Mutating a minibinder against a Curtobacterium DUF6188 family protein

The target was a DUF6188 family protein from Curtobacterium.

Target sequence: MAEVSVEDVPLRLAGETVDAIWVDHMLRLLFSSGATVGLECPFTFGASADSSNVFDPDGDKAALAPLLRLHTVSATKAFVKGSVLTIEFADGAYLSAGPDPAFESWHYTGPETPPNRIIIMPGGDPAIWLQEAE

Starting binder sequence: SELERVLPRMQASLPELAAELAAAGQPVLLKVYLGRRGGFKVLFAPAEPSDRVDAERVKDHIRRYMRERFGVDVVVLGPNDPHR

Backbone model:
């Protein structure tokens, strides 16, 4: 697949509601369209950009409880800049996930069939799958 | 670690592997990295959106190549595989 800039990939998240939150070694947000966002490394989350903390999906699971506020909330904006994913939510909540030098950090799977995907590899280099782009 | 020392050599081998796959009628783009749990992941996608590849043949070829060349087992993920 030819690589495009990750910053230009349209994320099919705006207007979609978080239907489920899945936590195992990573935290996933499952959106109403079928799109998913997976977070494997520490990420930033809070009630606003100014009031946020760092959360480790592979750390103490009880510490992730504040993320549960997102269930039933819609994303209003989502974008990638410099391999940093930002999602803004209708209740004002703010989530940001950046690259990690040692580990894959976050991934996006779109609702398309077959899905468009972004996987941020160690060091921030993206793998982009655009199977519907002809 | 030993895996971290092998990774650059695996990354450098990807053009040869992609050429082998293309010669076998399976043109793909490849990426390889070390996953969080210490194993290698190899990602592939068709080289062009219109290319058709046999995913199981591609996976088998990649696994064989990595085993023979580097002595390692790899997780191979194509565009339709769940990310893990």
């Amino acid at each position: 697949m030819a690589e495009v800039s990750v910053e230009d990939v349209p994320l099919r998240l705006a207007g979609e509601t978080v239907d489920a939150i899945w936590v195992d070694h990573m935290l996933r947000l499952l959106f109403s369209s079928g799109a998913t966002v997976g977070l494997e490394c520490p990420f930033t989350f809070g009630a606003s950009a100014d009031s946020s903390n760092v959360f480790d999906p592979d750390g103490d699971k009880a510490a992730l409880a504040p993320l549960l506020r997102l269930h039933t909330v819609s994303a209003t904006k989502a974008f990638v800049k410099g391999s940093v994913l930002t999602i803004e939510f209708a209740d004002g909540a703010y989530l940001s996930a950046g690259p990690d030098p040692a580990f894959e950090s976050w991934h996006y799977t779109g609702p398309e069939t077959p899905p468009n995907r972004i996987i941020i590899m160690p060091g921030g280099d993206p793998a982009i799958w655009l199977q519907e782009a002809e | 670690s030993e895996l971290e020392r092998v990774l650059p050599r695996m990354q450098a081998s990807l053009p040869e592997l992609a050429a082998e796959l293309a010669a076998a009628g399976q043109p793909v783009l490849l990426k390889v990295y070390l996953g969080r749990r210490g194993g290698f992941k190899v990602l592939f996608a068709p080289a062009e959106p219109s290319d058709r590849v046999d995913a199981e043949r591609v996976k088998d070829h990649i696994r064989r190549y990595m085993r023979e060349r580097f002595g390692v087992d790899v997780v191979v993920l194509g565009p339709n595989d769940p990310h893990r």

All structures and effects on binding described here were predicted by computation, not measured.

The first mutant was R36E+P82I. In the binder's loops, R36 formed a salt bridge with target D58 and lay against F103, while P82 grazed R117. The pair was predicted to be strongly deleterious. No reliable pose emerged, possibly because a negative charge now faced D58, although P82I may have contributed.

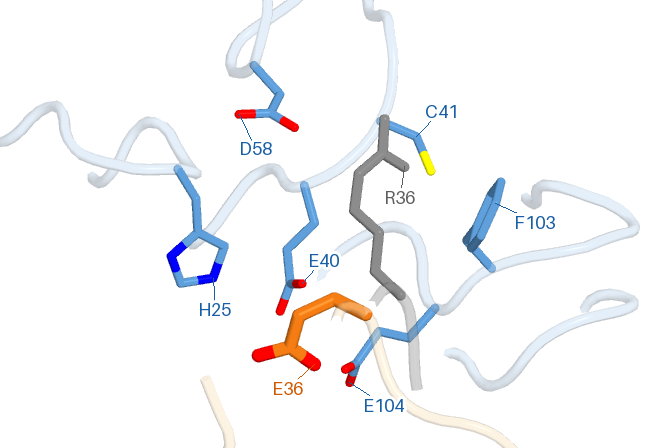
R36E overlaid on the parent's pose near target D58 and F103, with the old side chain gray, the new one orange and target residues blue. Throughout, dashed lines are the polar contacts of just the one model drawn; the text counts only contacts that most of the models share.

L77V shortened a third-strand leucine that only brushed target W129. The predicted effect was neutral. Valine grazed R117 instead, and binder H83 lost its hydrogen bond to target E40, at no apparent cost.

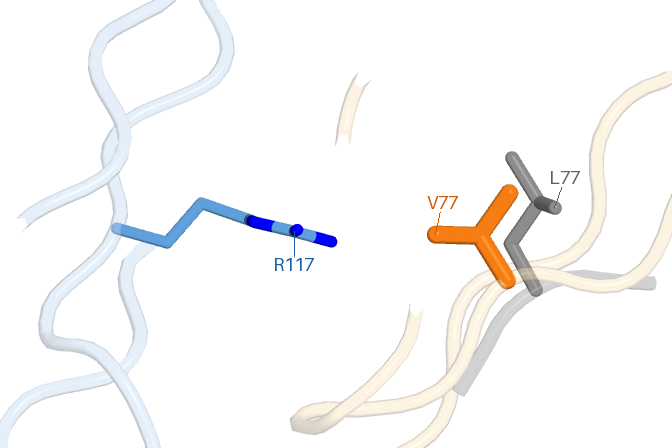
L77V beside target R117.

L43M+H83K altered a second-strand leucine resting on target I119 and W129, and a loop histidine that lay against H107 and I119 and hydrogen-bonded to E40, E104 and, through its backbone, R28. This mutant was also predicted to be neutral. Methionine kept the leucine's partners, while lysine kept the packing and formed salt bridges with both glutamates, so each seemed an adequate substitute.

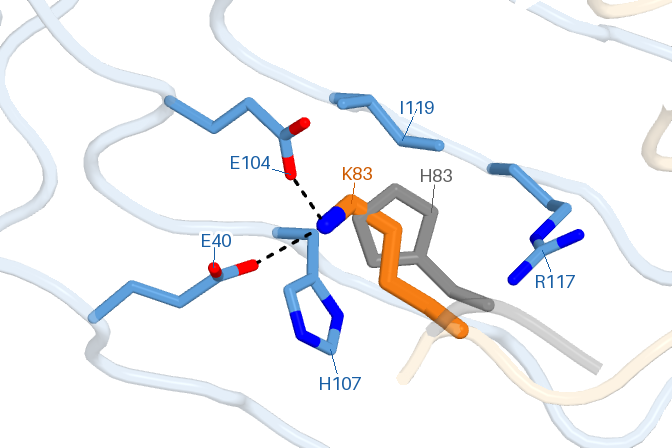
H83K with target E40, E104, H107 and I119.

R36Q+L43F replaced the arginine paired with target D58 and the leucine on I119 and W129. The prediction was deleterious, and the binder could not be placed with confidence. Either the missing charge or the bulkier ring could have been responsible.

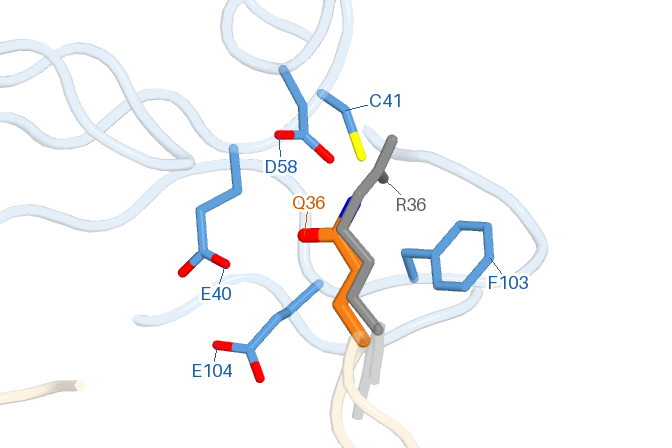
R36Q near target D58 and F103.

In L29E+L43F, the same phenylalanine accompanied a change to first-strand L29, which touched target M1. This combination was predicted to be deleterious, again without a dependable pose. The shared L43F suggested a poor fit for the ring, but it was never tested alone.

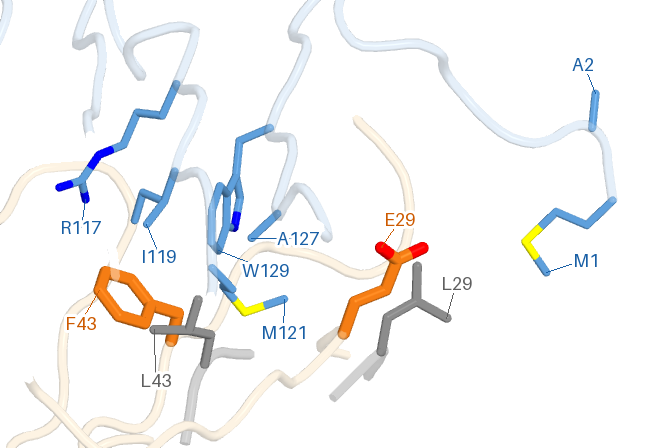
L43F and L29E with target M1, I119 and W129.

Y33R changed a first-strand tyrosine that hydrogen-bonded to target E104 and lay against E104, M121 and P122. The mutation was predicted to be highly deleterious, leaving no credible complex. Although arginine could in principle pair with E104, it probably could not replace a flat ring on the nonpolar methionine and proline.

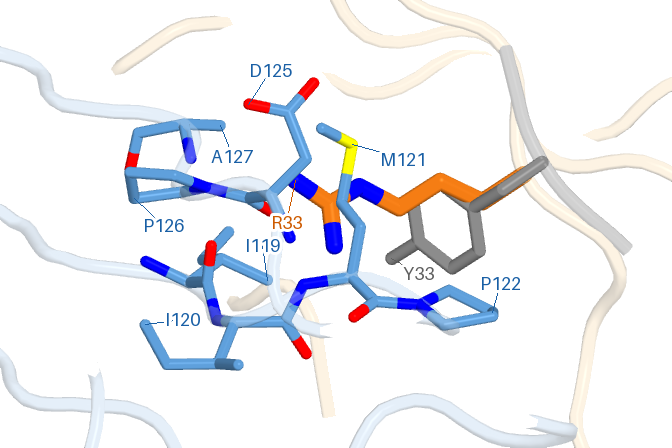
Y33R overlaid on the parent's pose near target M121 and P122.

A47R+P49Y involved two loop residues: A47 skimmed target M1, and P49 had no lasting contact. The predicted result was neutral. Arginine found no stable partner, whereas tyrosine reached target L130, Q131 and E132. Extra contact at this edge evidently added little, and the starting design remained the parent.

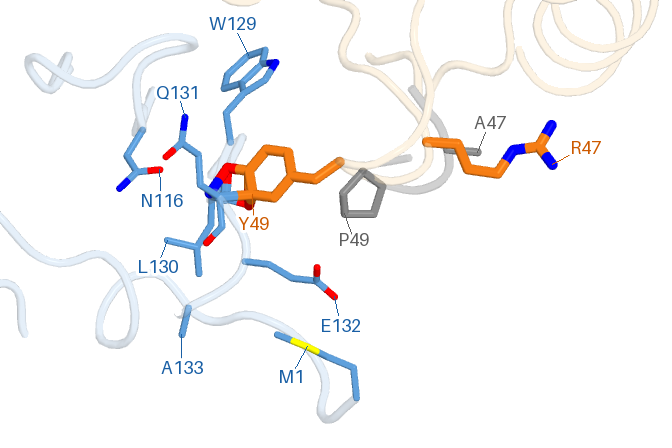
P49Y and A47R with target L130, Q131 and E132.

R36K+F44Y exchanged the arginine at target D58 and F103, along with a second-strand phenylalanine that grazed W129. Together they were predicted to be beneficial, and the mutant became the parent. Lysine stayed against F103 and hydrogen-bonded to the backbone of target E40, while the backbone of Y44 bonded to W129. Binder L43 and A45 gained contact with target M1, and binder H83 traded its hydrogen bond with E40 for one with H107. The new bonds may have seated the binder better, but neither mutation could be credited separately.

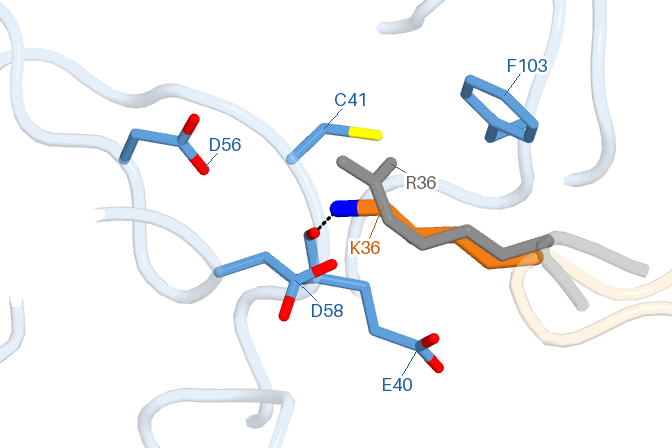
R36K near target E40, D58 and F103.

A45W+H83L came next. Second-strand A45 touched target M1, while H83 hydrogen-bonded to E104 and H107 and lay against H107 and I119. This pair was predicted to be beneficial and was carried forward. Tryptophan spread over target M1, A127, I128 and W129 and hydrogen-bonded to the I128 backbone, and leucine nestled against H107, R117 and I119. Added nonpolar burial at one or both sites plausibly outweighed the loss of the histidine's bonds and of some contacts from binder L29 and K31.

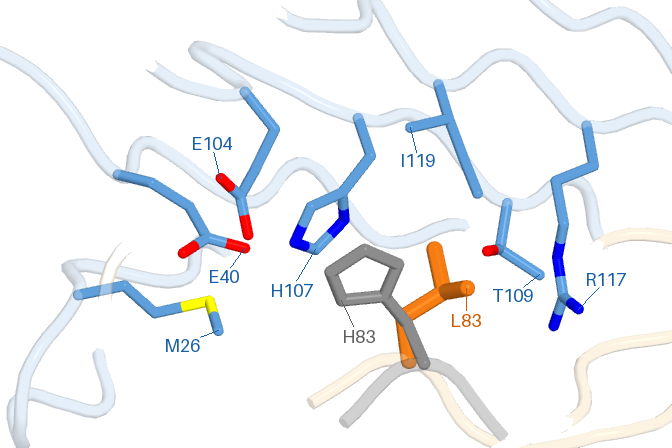
H83L among target H107, R117 and I119.

L83Y replaced that new leucine, which lay against target H107, R117 and I119. A large deleterious effect was predicted. Tyrosine reached M26 and hydrogen-bonded to E40 and E104, but it left R117, and binder W45 lost its packing on target I128. The larger ring may have disturbed the fit more than its hydrogen bonds could repay.

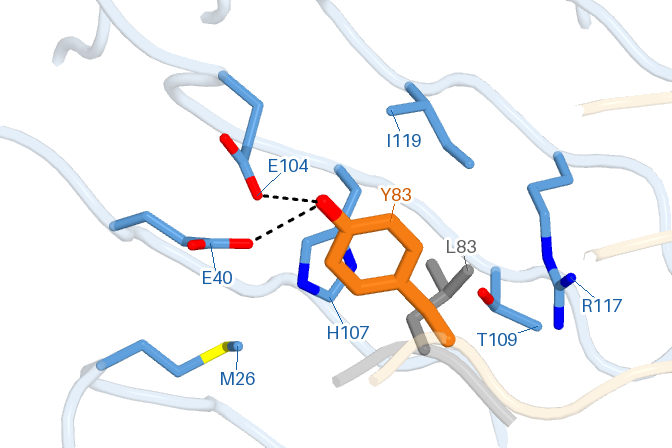
L83Y with target M26, E40, E104, H107 and I119.

Y44L changed a residue whose backbone hydrogen-bonded to target W129. It was predicted to be beneficial, giving a new parent. The backbone bond persisted, and neighboring binder L43 gained contact with target M121. These contacts did not clearly explain the gain, which may have come indirectly from how the strand sat.

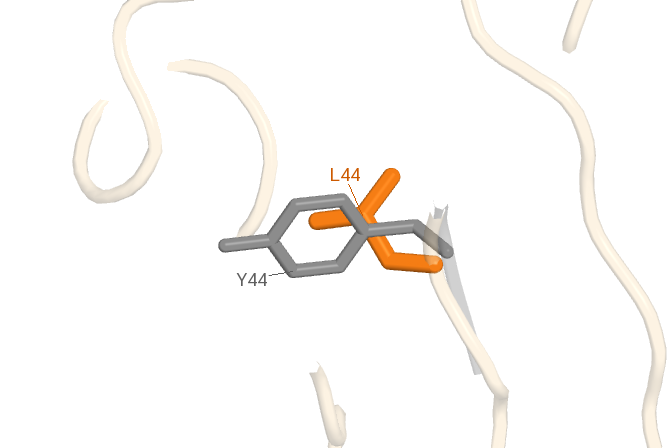
Y44L, with no target residue close enough to be drawn.

In P79L+R84G, the loop proline had rested on target P115 and W129, with a backbone hydrogen bond to R117, while the terminal arginine only brushed H25 and M26. The mutant was predicted to be deleterious. Leucine merely grazed W129, and glycine made no lasting contact. Binder positions 78 and 79 both lost their backbone bonds to R117, and binder W45 slipped from target I128. Proline's rigidity may have held the loop in shape, though glycine could also have loosened it.

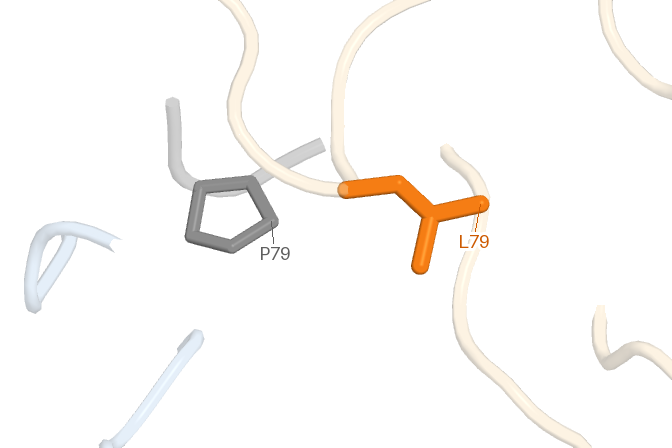
P79L with the parent overlaid on the new pose and no target residue close enough to be drawn.

L83F returned to the leucine on target H107, R117 and I119. The prediction was deleterious. Phenylalanine kept H107 and I119, reached M26, E40 and E104, and bonded through its backbone to R28, but like tyrosine it left R117. Since histidine and lysine had been accommodated, a bulky six-membered ring was the likely difficulty.

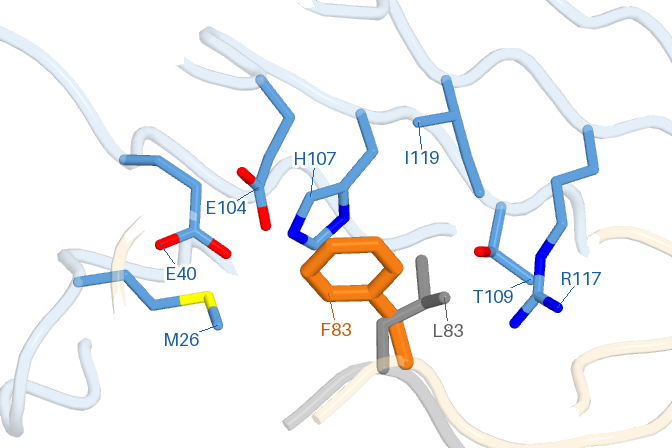
L83F with target M26, E40, E104, H107 and I119.

L34I+L43N altered first-strand L34, which skimmed target E104 and P122, and L43, now resting on M121 and W129. The pair was predicted to be severely deleterious, and no trustworthy pose was found. A polar amide would suit that nonpolar patch poorly, although L34I could not be excluded as a cause.

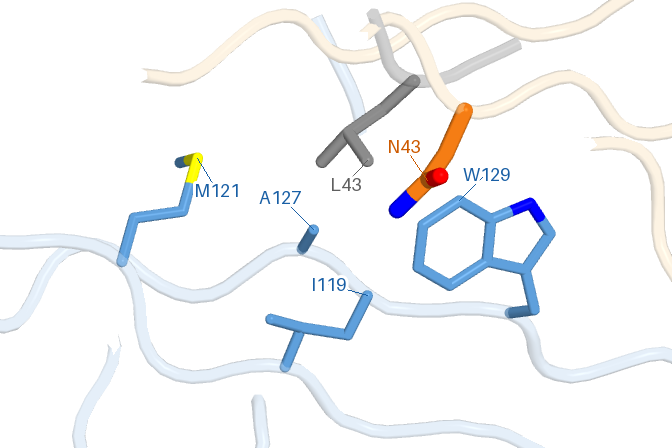
L43N near target M121 and W129.

Y33E+A47V changed the tyrosine covering target E104, I119, M121 and P122, plus an alanine with no lasting contact. A strongly deleterious outcome was predicted, with the binder's placement uncertain. As with Y33R, loss of the ring was the likelier cause, perhaps compounded by repulsion from E104.

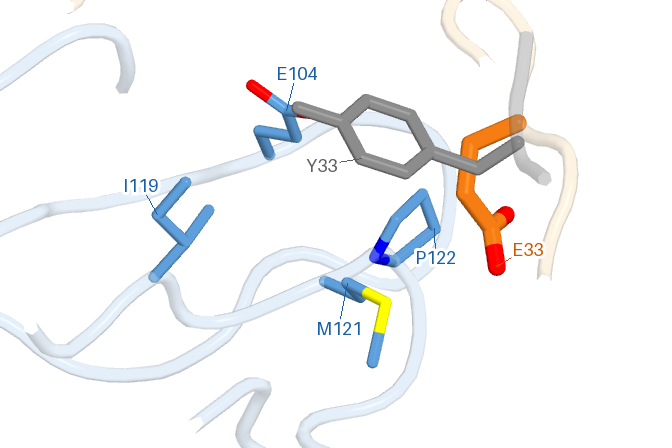
Y33E near target E104, I119, M121 and P122.

R84L replaced the terminal arginine that brushed target H25 and M26. It was predicted to be neutral. Leucine grazed the same residues and R28, and binder R37 gained a hydrogen bond to H25. This side chain appeared to matter little, and the parent was retained.

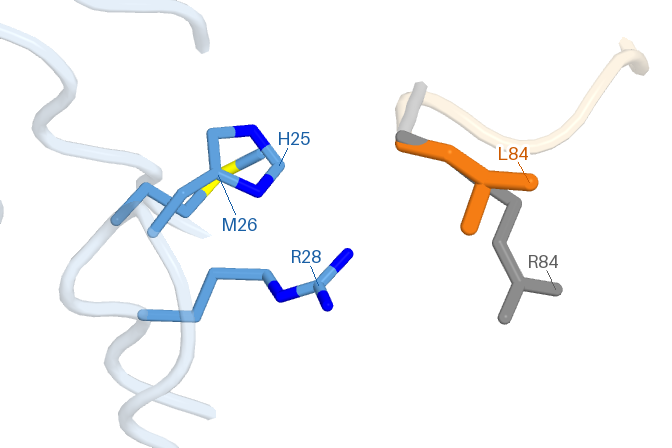
R84L beside target H25, M26 and R28.

L77E+D81Q changed the leucine skimming target W129 and a loop aspartate whose backbone hydrogen-bonded to R117. The mutant was predicted to be strongly deleterious. Glutamate formed a salt bridge with R117 and lay against I119 and W129, but glutamine lost the backbone bond and only grazed P114. The binder shifted, and its Y33, K36 and W45 lost interactions with target I119, E104 and I128, respectively. The salt bridge and a new bond from Y33 to E104 apparently could not offset this rearrangement.

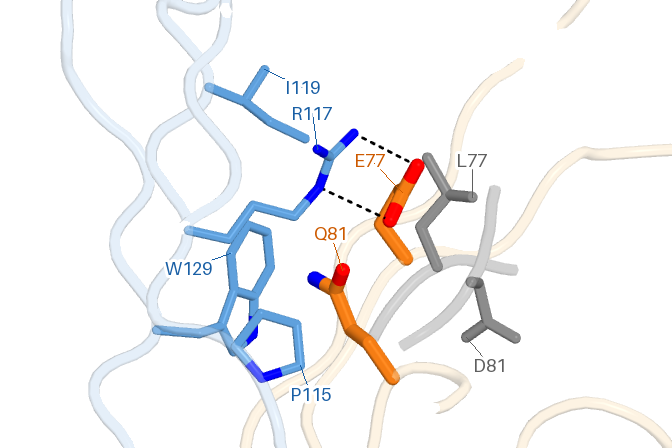
L77E and D81Q with target R117, I119 and W129.

The best design was the parent established by Y44L. It carried R36K+F44L+A45W+H83L relative to the start and was predicted to bind far better, with a confidently modelled interface.

Final binder sequence: SELERVLPRMQASLPELAAELAAAGQPVLLKVYLGKRGGFKVLLWPAEPSDRVDAERVKDHIRRYMRERFGVDVVVLGPNDPLR

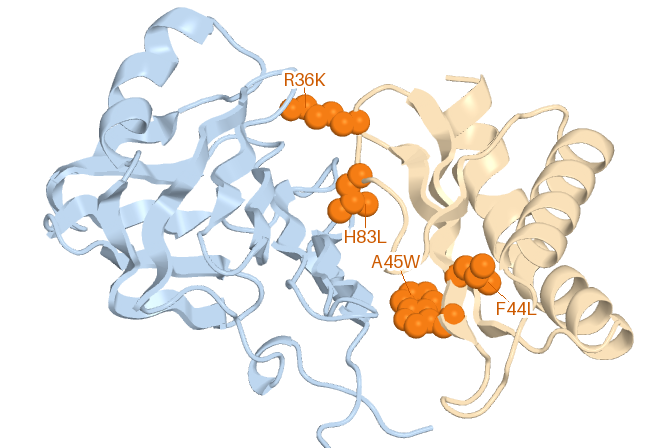
The final complex, with the target pale blue, the binder pale orange and side chains that differ from the start as orange spheres.

Overall, the predictions favored nonpolar side chains on the target strands bearing I119, M121, A127 and W129. In the binder, this meant tyrosine at 33, leucine or methionine at 43, tryptophan at 45 and leucine at 83, the last two introduced together. Leucine was preferred to tyrosine at 44, where the backbone bonded to the target. The best design also held lysines at 36 and 41 against target D58 and E104, and used the loop backbone at G78, P79 and D81 to bind R117.

The predictions disfavored charge at binder position 33 and phenylalanine or tyrosine at 83. On evidence from double mutants only, they also disfavored losing the positive charge at 36, placing phenylalanine or asparagine at 43, and replacing P79 or D81. New salt bridges or contacts at the rim were not enough by themselves to improve predicted binding.